# Nanobody variants against an Actinocatenispora HTH gntR-type domain-containing protein

Target sequence: MEAVPDIEVPKWEQIALDVEKQIRSGAYQPGQRVMSENTIAQAYGVARGTARRAIAGLVEWGMVRVRPRQGVYAAPRESWRKPA

Starting nanobody, numbered sequentially along the chain: QVQLVESGGGSVQAGGSLRLSCAASGKTDNIFFEGWFRQAPGKEREGVAALTYGPGRAYYADSVKGRFTVSLDNAKNTVYLQMNSLKPEDTALYYCAAREIIRGKTGRKIWKDYWGQGTQVTVSA

This is the structural model for those sequences.
Amino acid sequence: MEAVPDIEVPKWEQIALDVEKQIRSGAYQPGQRVMSENTIAQAYGVARGTARRAIAGLVEWGMVRVRPRQGVYAAPRESWRKPA
Amino acid sequence: QVQLVESGGGSVQAGGSLRLSCAASGKTDNIFFEGWFRQAPGKEREGVAALTYGPGRAYYADSVKGRFTVSLDNAKNTVYLQMNSLKPEDTALYYCAAREIIRGKTGRKIWKDYWGQGTQVTVSA
């Protein structure tokens, strides 16, 4: 039985939530480099644009910071959005 | 691995209310969202509402906005669908579904869906 929902949590948000969980669990320490856009796209099996939107969401949530030409890093705990 | 059990279905007159429950059990620590779907006889299955764990963001079909509310009880691993102002058109078998992302052996993420057995909602005119 295959799901065909009209309502869908966007894939970028699902990915961002999974990466947030990894940061909060300690799989990435603050200041540690997290997955790049390309690595996210490959690991989650999504288009590059979806991976880019996921990173943008993580930035908005205070979970990561982007350093141009250096990568994406887990943000300091002080910037993290409050857990639900 | 993960079992979903719906409850709370039944018969009600138009304008009435019902609350559906979806209890998740098993290895639930990787579940990050849960959705409600419905299928009326002779119709395609459609999404009704969904809720992401963590921030608790809710999503609704246009046909139910303002009437249905989805909520989470984290302590019980249970998601509720409060259905108010019910219409005969809401009559359907309601399914709960959940999704997890698990890490495969090669580092690829695997998207895995779980479905409940469904609970009948019948709304009479």
């Amino acid at each position: 039985m295959e799901a065909v929902p009209d309502i869908e949590v966007p894939k970028w948000e699902q990915i961002a939530l999974d990466v947030e969980k990894q940061i909060r669990s300690g799989a990435y320490q603050p200041g540690q480099r997290v997955m790049s856009e390309n690595t996210i796209a490959q690991a989650y099996g999504v288009a590059r644009g979806t991976a880019r939107r996921a990173i943008a969401g993580l930035v908005e949530w205070g979970m990561v910071r982007v350093r141009p030409r250096q990568g994406v890093y887990a943000a300091p705990r002080e910037s993290w959005r409050k857990p639900a | 691995q993960v079992q979903l059990v719906e409850s709370g279905g039944g018969s009600v007159q138009a304008g009435g209310s019902l609350r559906l429950s979806c209890a998740a059990s098993g290895k639930t620590d990787n579940i990050f969202f849960e959705g409600w779907f419905r299928q009326a006889p002779g119709k395609e299955r459609e999404g009704v509402a969904a809720l992401t764990y963590g921030p608790g963001r809710a999503y609704y079909a246009d046909s139910v906005k303002g009437r249905f509310t989805v909520s989470l009880d984290n302590a019980k691993n249970t998601v509720y669908l409060q259905m108010n102002s019910l219409k005969p058109e809401d009559t359907a078998l309601y399914y709960c579904a959940a999704r997890e992302i698990i890490r495969g052996k090669t580092g690829r993420k695997i998207w895995k869906d779980y479905w409940g057995q469904g609970t009948q909602v019948t709304v009479s005119a």

All structures and binding outcomes were computational predictions, and none was measured.

## 1. Mutant p.Ile101Ser

Once p.Ile101Ser was made, the binder was predicted to grip the target more loosely than the running best, the starting design. Ile101 of CDR3 had rested against target Asp18 and Tyr44, whereas the mutant could not be placed reliably. Serine was probably too small and polar to cover that surface.

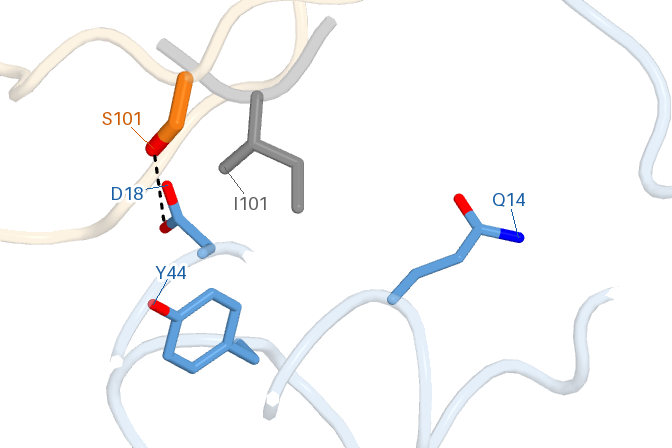
The p.Ile101Ser site with target Gln14, Asp18 and Tyr44, showing the old side chain in gray, the new one in orange and target residues in blue. Only one of the repeated predictions is pictured each time, with dashes for its possible hydrogen bonds; only those that persist from model to model count as bonds in the text.

## 2. Mutant p.Trp111Phe

The p.Trp111Phe complex was modelled as about as tight as the running best. In CDR3, Trp111 had touched target Lys11, Gln14, Ile15 and Tyr44 and hydrogen-bonded to the Tyr44 backbone. Phenylalanine kept only Lys11 and Gln14, and binder Ile101 left Tyr44. A smaller aromatic ring apparently sufficed, perhaps helped by new contacts from binder Phe33 and Asp113 to target Val4 and Ala3, respectively.

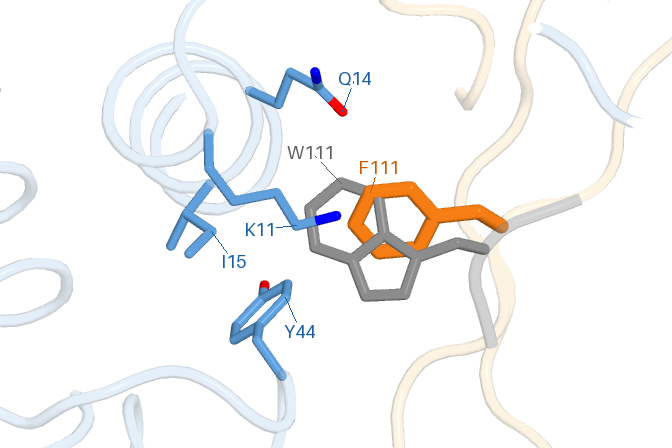
The p.Trp111Phe site with target Lys11, Gln14, Ile15 and Tyr44.

## 3. Mutant p.Ile101Tyr

Carrying p.Ile101Tyr, the computed complex appeared less stable than the running best. Isoleucine's packing against target Asp18 and Tyr44 gave way to an uncertain binding arrangement. Together with the serine result, this suggested a preference for a medium-sized aliphatic side chain.

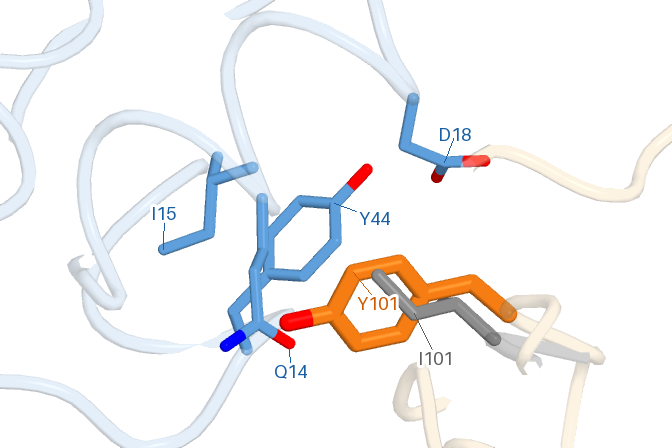
The p.Ile101Tyr site with target Gln14, Ile15, Asp18 and Tyr44.

## 4. Mutant p.Arg57Ile/p.Tyr59Arg/p.Arg108Ile

With p.Arg57Ile/p.Tyr59Arg/p.Arg108Ile installed, the nanobody was predicted to be an equivalent binder, and the running best stood. In CDR2, the salt bridge to target Glu13 passed from Arg57 to the new Arg59, while Tyr59's hydrogen bond to Glu13 and packing on target Val9 and Pro10 disappeared. CDR3 position 108 remained peripheral. Preserving the charge pair may have cushioned the losses, although the individual effects could not be separated.

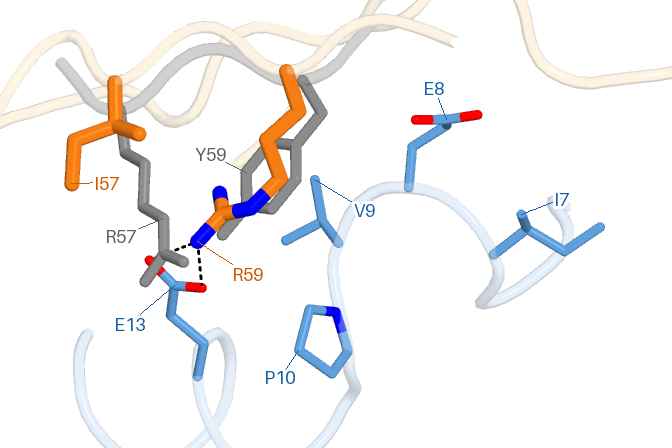
The p.Arg57Ile and p.Tyr59Arg sites with target Val9, Pro10 and Glu13.

## 5. Mutant p.Trp111Gln

The predicted verdict on p.Trp111Gln was greatly reduced binding. Tryptophan had spanned target Lys11, Gln14, Ile15 and Tyr44, but glutamine yielded no dependable model of the complex. Since phenylalanine had been tolerated without the hydrogen bond to Tyr44, a broad nonpolar ring seemed to be the important feature.

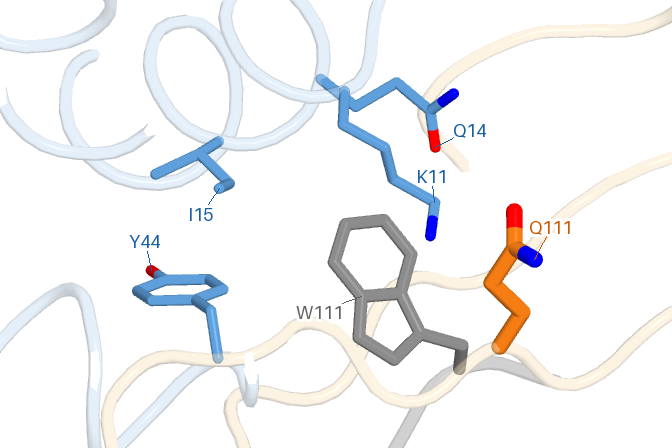
The p.Trp111Gln variant laid onto the earlier design's pose, with target Lys11, Gln14, Ile15 and Tyr44.

## 6. Mutant p.Pro55Ile

After p.Pro55Ile, the binder was expected to hold the target about as tightly as the running best. Pro55 of CDR2 had lain against target Leu17 and Arg81, and isoleucine retained only Arg81. Contact with Leu17 from this position therefore seemed dispensable.

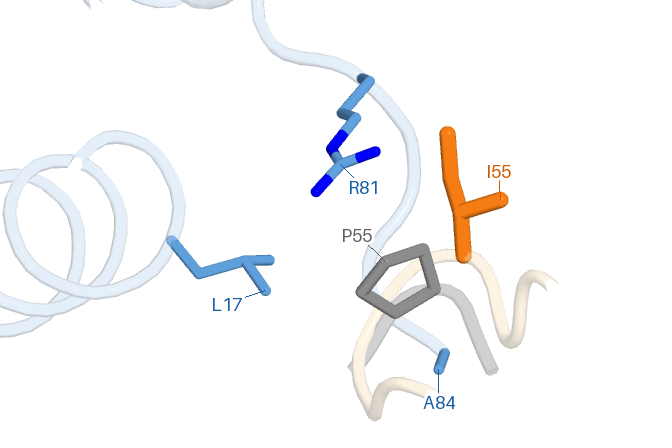
The p.Pro55Ile site with target Leu17, Arg81 and Ala84.

## 7. Mutant p.Lys109Arg

The p.Lys109Arg variant was predicted to bind as tightly as the running best. This CDR3 residue exchanged a salt bridge with target Asp18 for a hydrogen bond to target Tyr44. It kept its packing against target Ala43 and Tyr44 and its main-chain hydrogen bond with Ala43, interactions that either long side chain could evidently support.

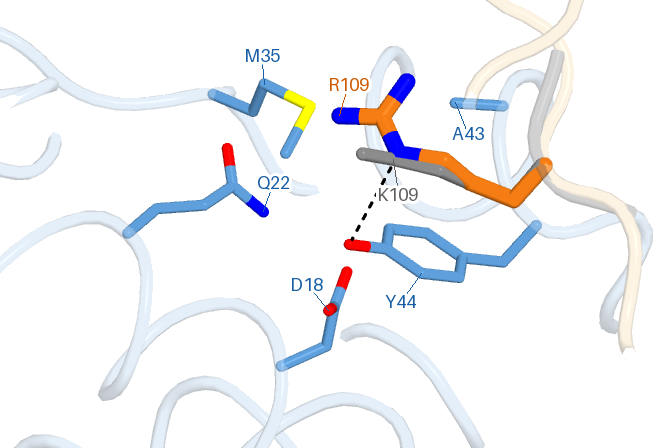
The p.Lys109Arg site with target Asp18, Ala43 and Tyr44.

## 8. Mutant p.Phe32Leu

With p.Phe32Leu, the modelled complex appeared more stable, and this mutant became the running best. Phe32 of CDR1 had contacted target Gln14 and Leu17, and leucine extended that patch along the helix to Asp18 and Lys21. The branched side chain probably fitted the helical surface better than a flat ring. The gain came despite binder Asn30 losing its hydrogen bond to Lys21 and binder Lys109 its salt bridge to Asp18.

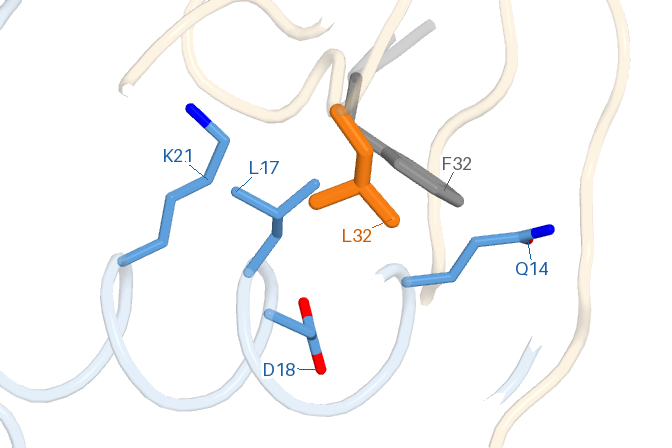
The p.Phe32Leu site with target Gln14, Leu17, Asp18 and Lys21.

## 9. Mutant p.Tyr59Phe

Installing p.Tyr59Phe gave a binder predicted to equal the running best. Removing the hydroxyl eliminated the hydrogen bond to target Glu13, but the ring stayed on target Val9 and Pro10 and reached Glu8. Binder Arg99 also gained a salt bridge to target Asp6 and a hydrogen bond to the target Val4 backbone. The hydroxyl was either unimportant or compensated for.

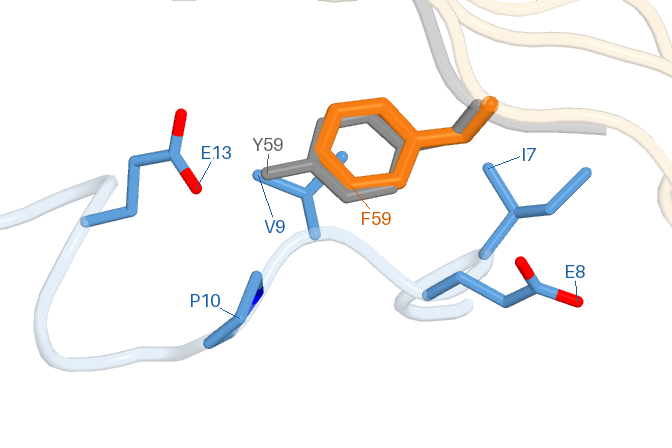
The p.Tyr59Phe site with target Glu8, Val9, Pro10 and Glu13.

## 10. Mutant p.Arg99Asn

For p.Arg99Asn, the computed verdict was reduced binding. In the running best, Arg99 of CDR3 had hydrogen-bonded to target Gln14, which asparagine only grazed. The shorter side chain probably lacked the necessary reach, and a new contact between binder Ile101 and Gln14 did not make up the difference.

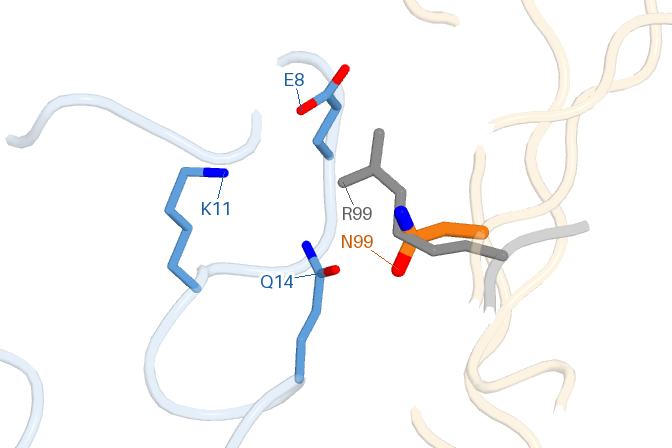
The p.Arg99Asn site with target Glu8, Lys11 and Gln14.

## 11. Mutant p.Pro55Gly

Once p.Pro55Gly was introduced, the binder was predicted to grip more tightly, and it became the running best. Glycine merely brushed target Leu17 and Arg81, where proline had packed, while binder Trp111 switched from packing against target Gln14 to hydrogen-bonding with it. The local contacts did not explain the gain. As isoleucine had been neutral earlier, glycine's backbone freedom may have let CDR2 settle more favorably.

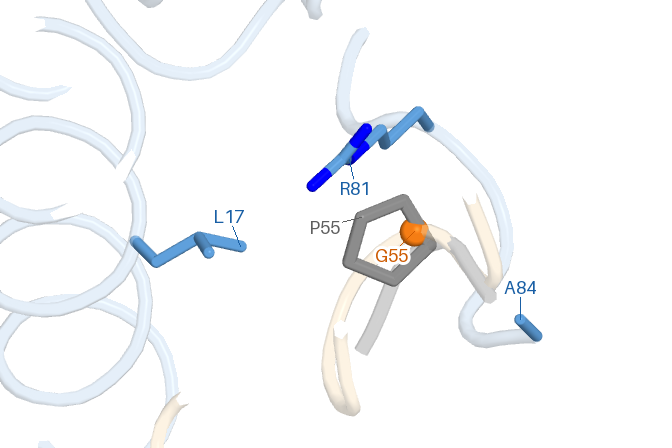
The p.Pro55Gly site with target Leu17, Arg81 and Ala84.

## 12. Mutant p.Asn30Asp

The p.Asn30Asp complex was computed to be about as tight as the running best, so the change was not kept. In CDR1, a glancing contact with target Lys21 became a salt bridge, while binder Trp111 reverted from hydrogen-bonding to packing at target Gln14. An exposed charge pair often gains little over interactions with water, which may have applied here.

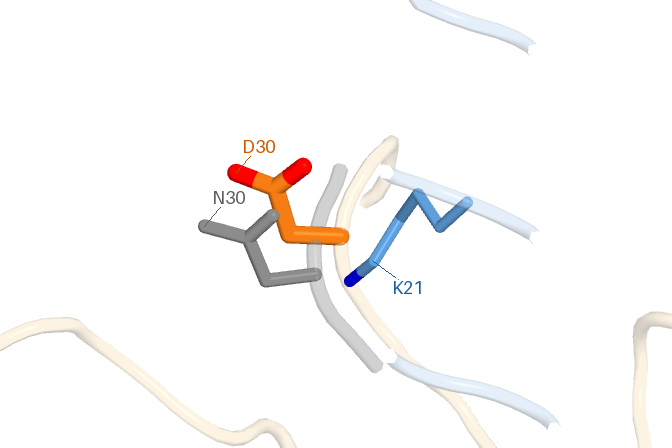
The p.Asn30Asp site with target Lys21.

## 13. Mutant p.Gly35Met

Bearing p.Gly35Met, the complex appeared more stable in the prediction and became the running best. Gly35 of CDR1 had made no persistent target contact. Methionine only skimmed target Ile7 and Glu8, and binder Asp29 lost its backbone hydrogen bond to target Lys21. These contacts hardly accounted for the gain, although methionine may have filled space beneath the binding loops.

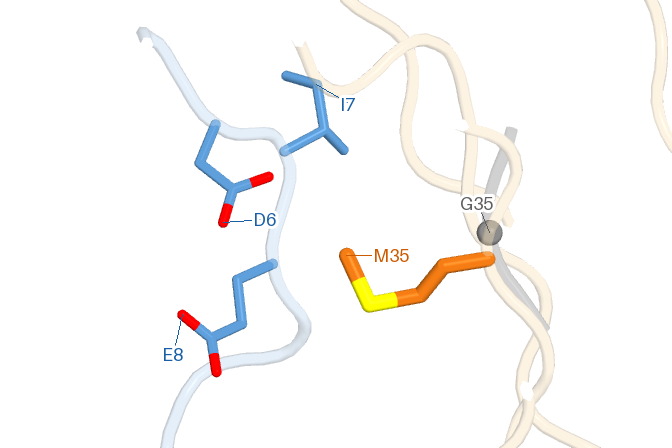
The p.Gly35Met site with target Asp6, Ile7 and Glu8.

## 14. Mutant p.Asn30Asp/p.Phe33Ile/p.Tyr53Lys

With p.Asn30Asp/p.Phe33Ile/p.Tyr53Lys in place, the nanobody was predicted to be a superior binder, and all three changes were carried forward. Asn30 had by then regained a hydrogen bond to target Lys21, which Asp30 scarcely contacted. Ile33 of CDR1 preserved phenylalanine's packing against target Val9 and Gln14, and CDR2 position 53 stayed marginal to target Ala84. Binder Trp111 gained contact with target Ile15, suggesting a subtle repacking. No single change could be credited, and p.Asn30Asp alone had been neutral in an earlier background.

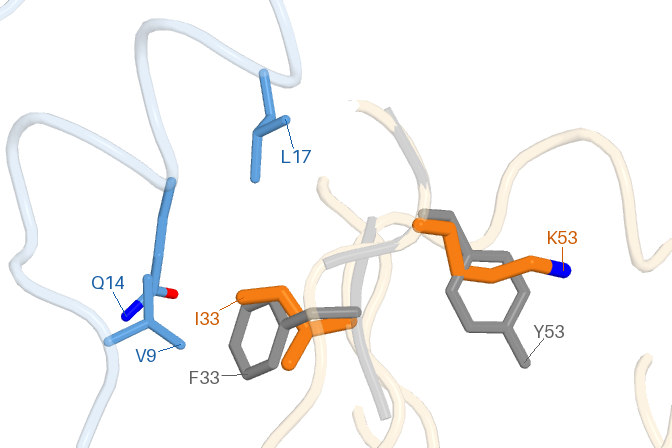
The p.Phe33Ile and p.Tyr53Lys sites with target Val9, Gln14 and Leu17.

## 15. Mutant p.Leu32Ser

The prediction for p.Leu32Ser was reduced binding relative to the running best. Leucine had covered target Leu17, Asp18 and Lys21, whereas serine made only faint contact with Leu17. A new backbone hydrogen bond between binder Asp30 and Lys21 did not compensate. Like the phenylalanine comparison, this pointed to the value of well-fitted nonpolar bulk.

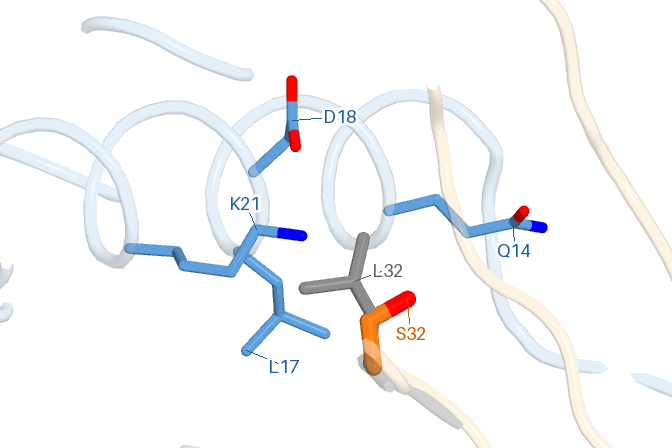
The p.Leu32Ser site with target Gln14, Leu17, Asp18 and Lys21.

## 16. Mutant p.Ile101Glu

Following p.Ile101Glu, the binder was expected to grip the target far more loosely than the running best. Glutamate lost isoleucine's contact with target Tyr44 and placed a negative charge beside target Asp18. Binder Trp111 also lost its packing with target Lys11 and its hydrogen bond to Gln14, and binder Gly54 its main-chain hydrogen bond with target Ala84. Charge repulsion probably compounded the loss of a well-fitted aliphatic side chain.

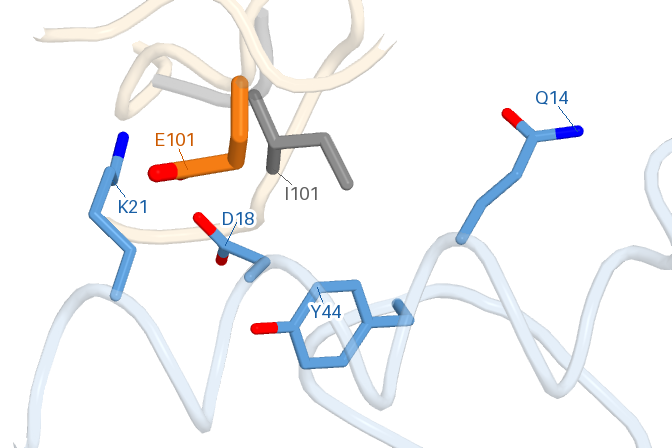
The p.Ile101Glu site with target Gln14, Asp18, Lys21 and Tyr44.

## Overall best design and target preferences

The best design was mutant 14, which carried p.Asn30Asp/p.Phe32Leu/p.Phe33Ile/p.Gly35Met/p.Tyr53Lys/p.Pro55Gly. Its interface was modelled with confidence, and its predicted binding was far better than that of the starting nanobody.

Final sequence: QVQLVESGGGSVQAGGSLRLSCAASGKTDDILIEMWFRQAPGKEREGVAALTKGGGRAYYADSVKGRFTVSLDNAKNTVYLQMNSLKPEDTALYYCAAREIIRGKTGRKIWKDYWGQGTQVTVSA

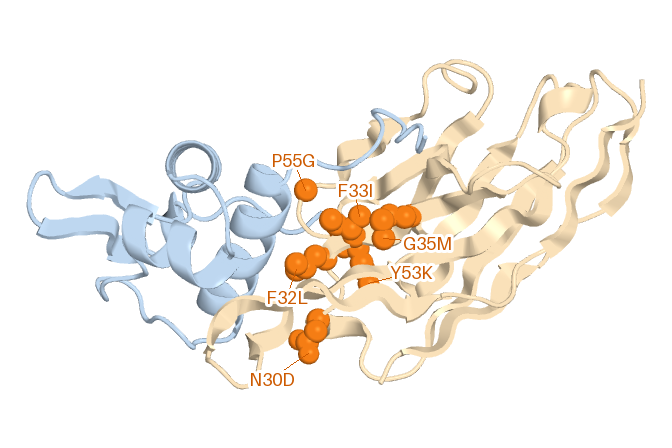
The whole final complex, with the target in pale blue, the binder in pale orange and side chains differing from the start as orange spheres.

The predictions favored nonpolar coverage of the target's helical surface from Lys11 to Lys21 and of neighboring Tyr44. Binder positions 32, 101 and 111 were central, with leucine preferred at 32, isoleucine at 101 and an aromatic ring at 111. Arginine at 99 supplied a long hydrogen-bond donor for target Gln14. Glycine at 55 and methionine at 35 were also favored, despite little direct contact.

Around this core, binder Ile33 and Tyr59 covered target Val9, an arginine at binder position 57 or 59 paired with target Glu13, and lysine or arginine at binder position 109 lay along target Ala43 and Tyr44. An added salt bridge to target Lys21 brought no predicted benefit. The predictions disfavored serine at binder positions 32 and 101, tyrosine at 101, asparagine at 99 and, most strongly, glutamine at 111 or a negative charge at 101 beside target Asp18.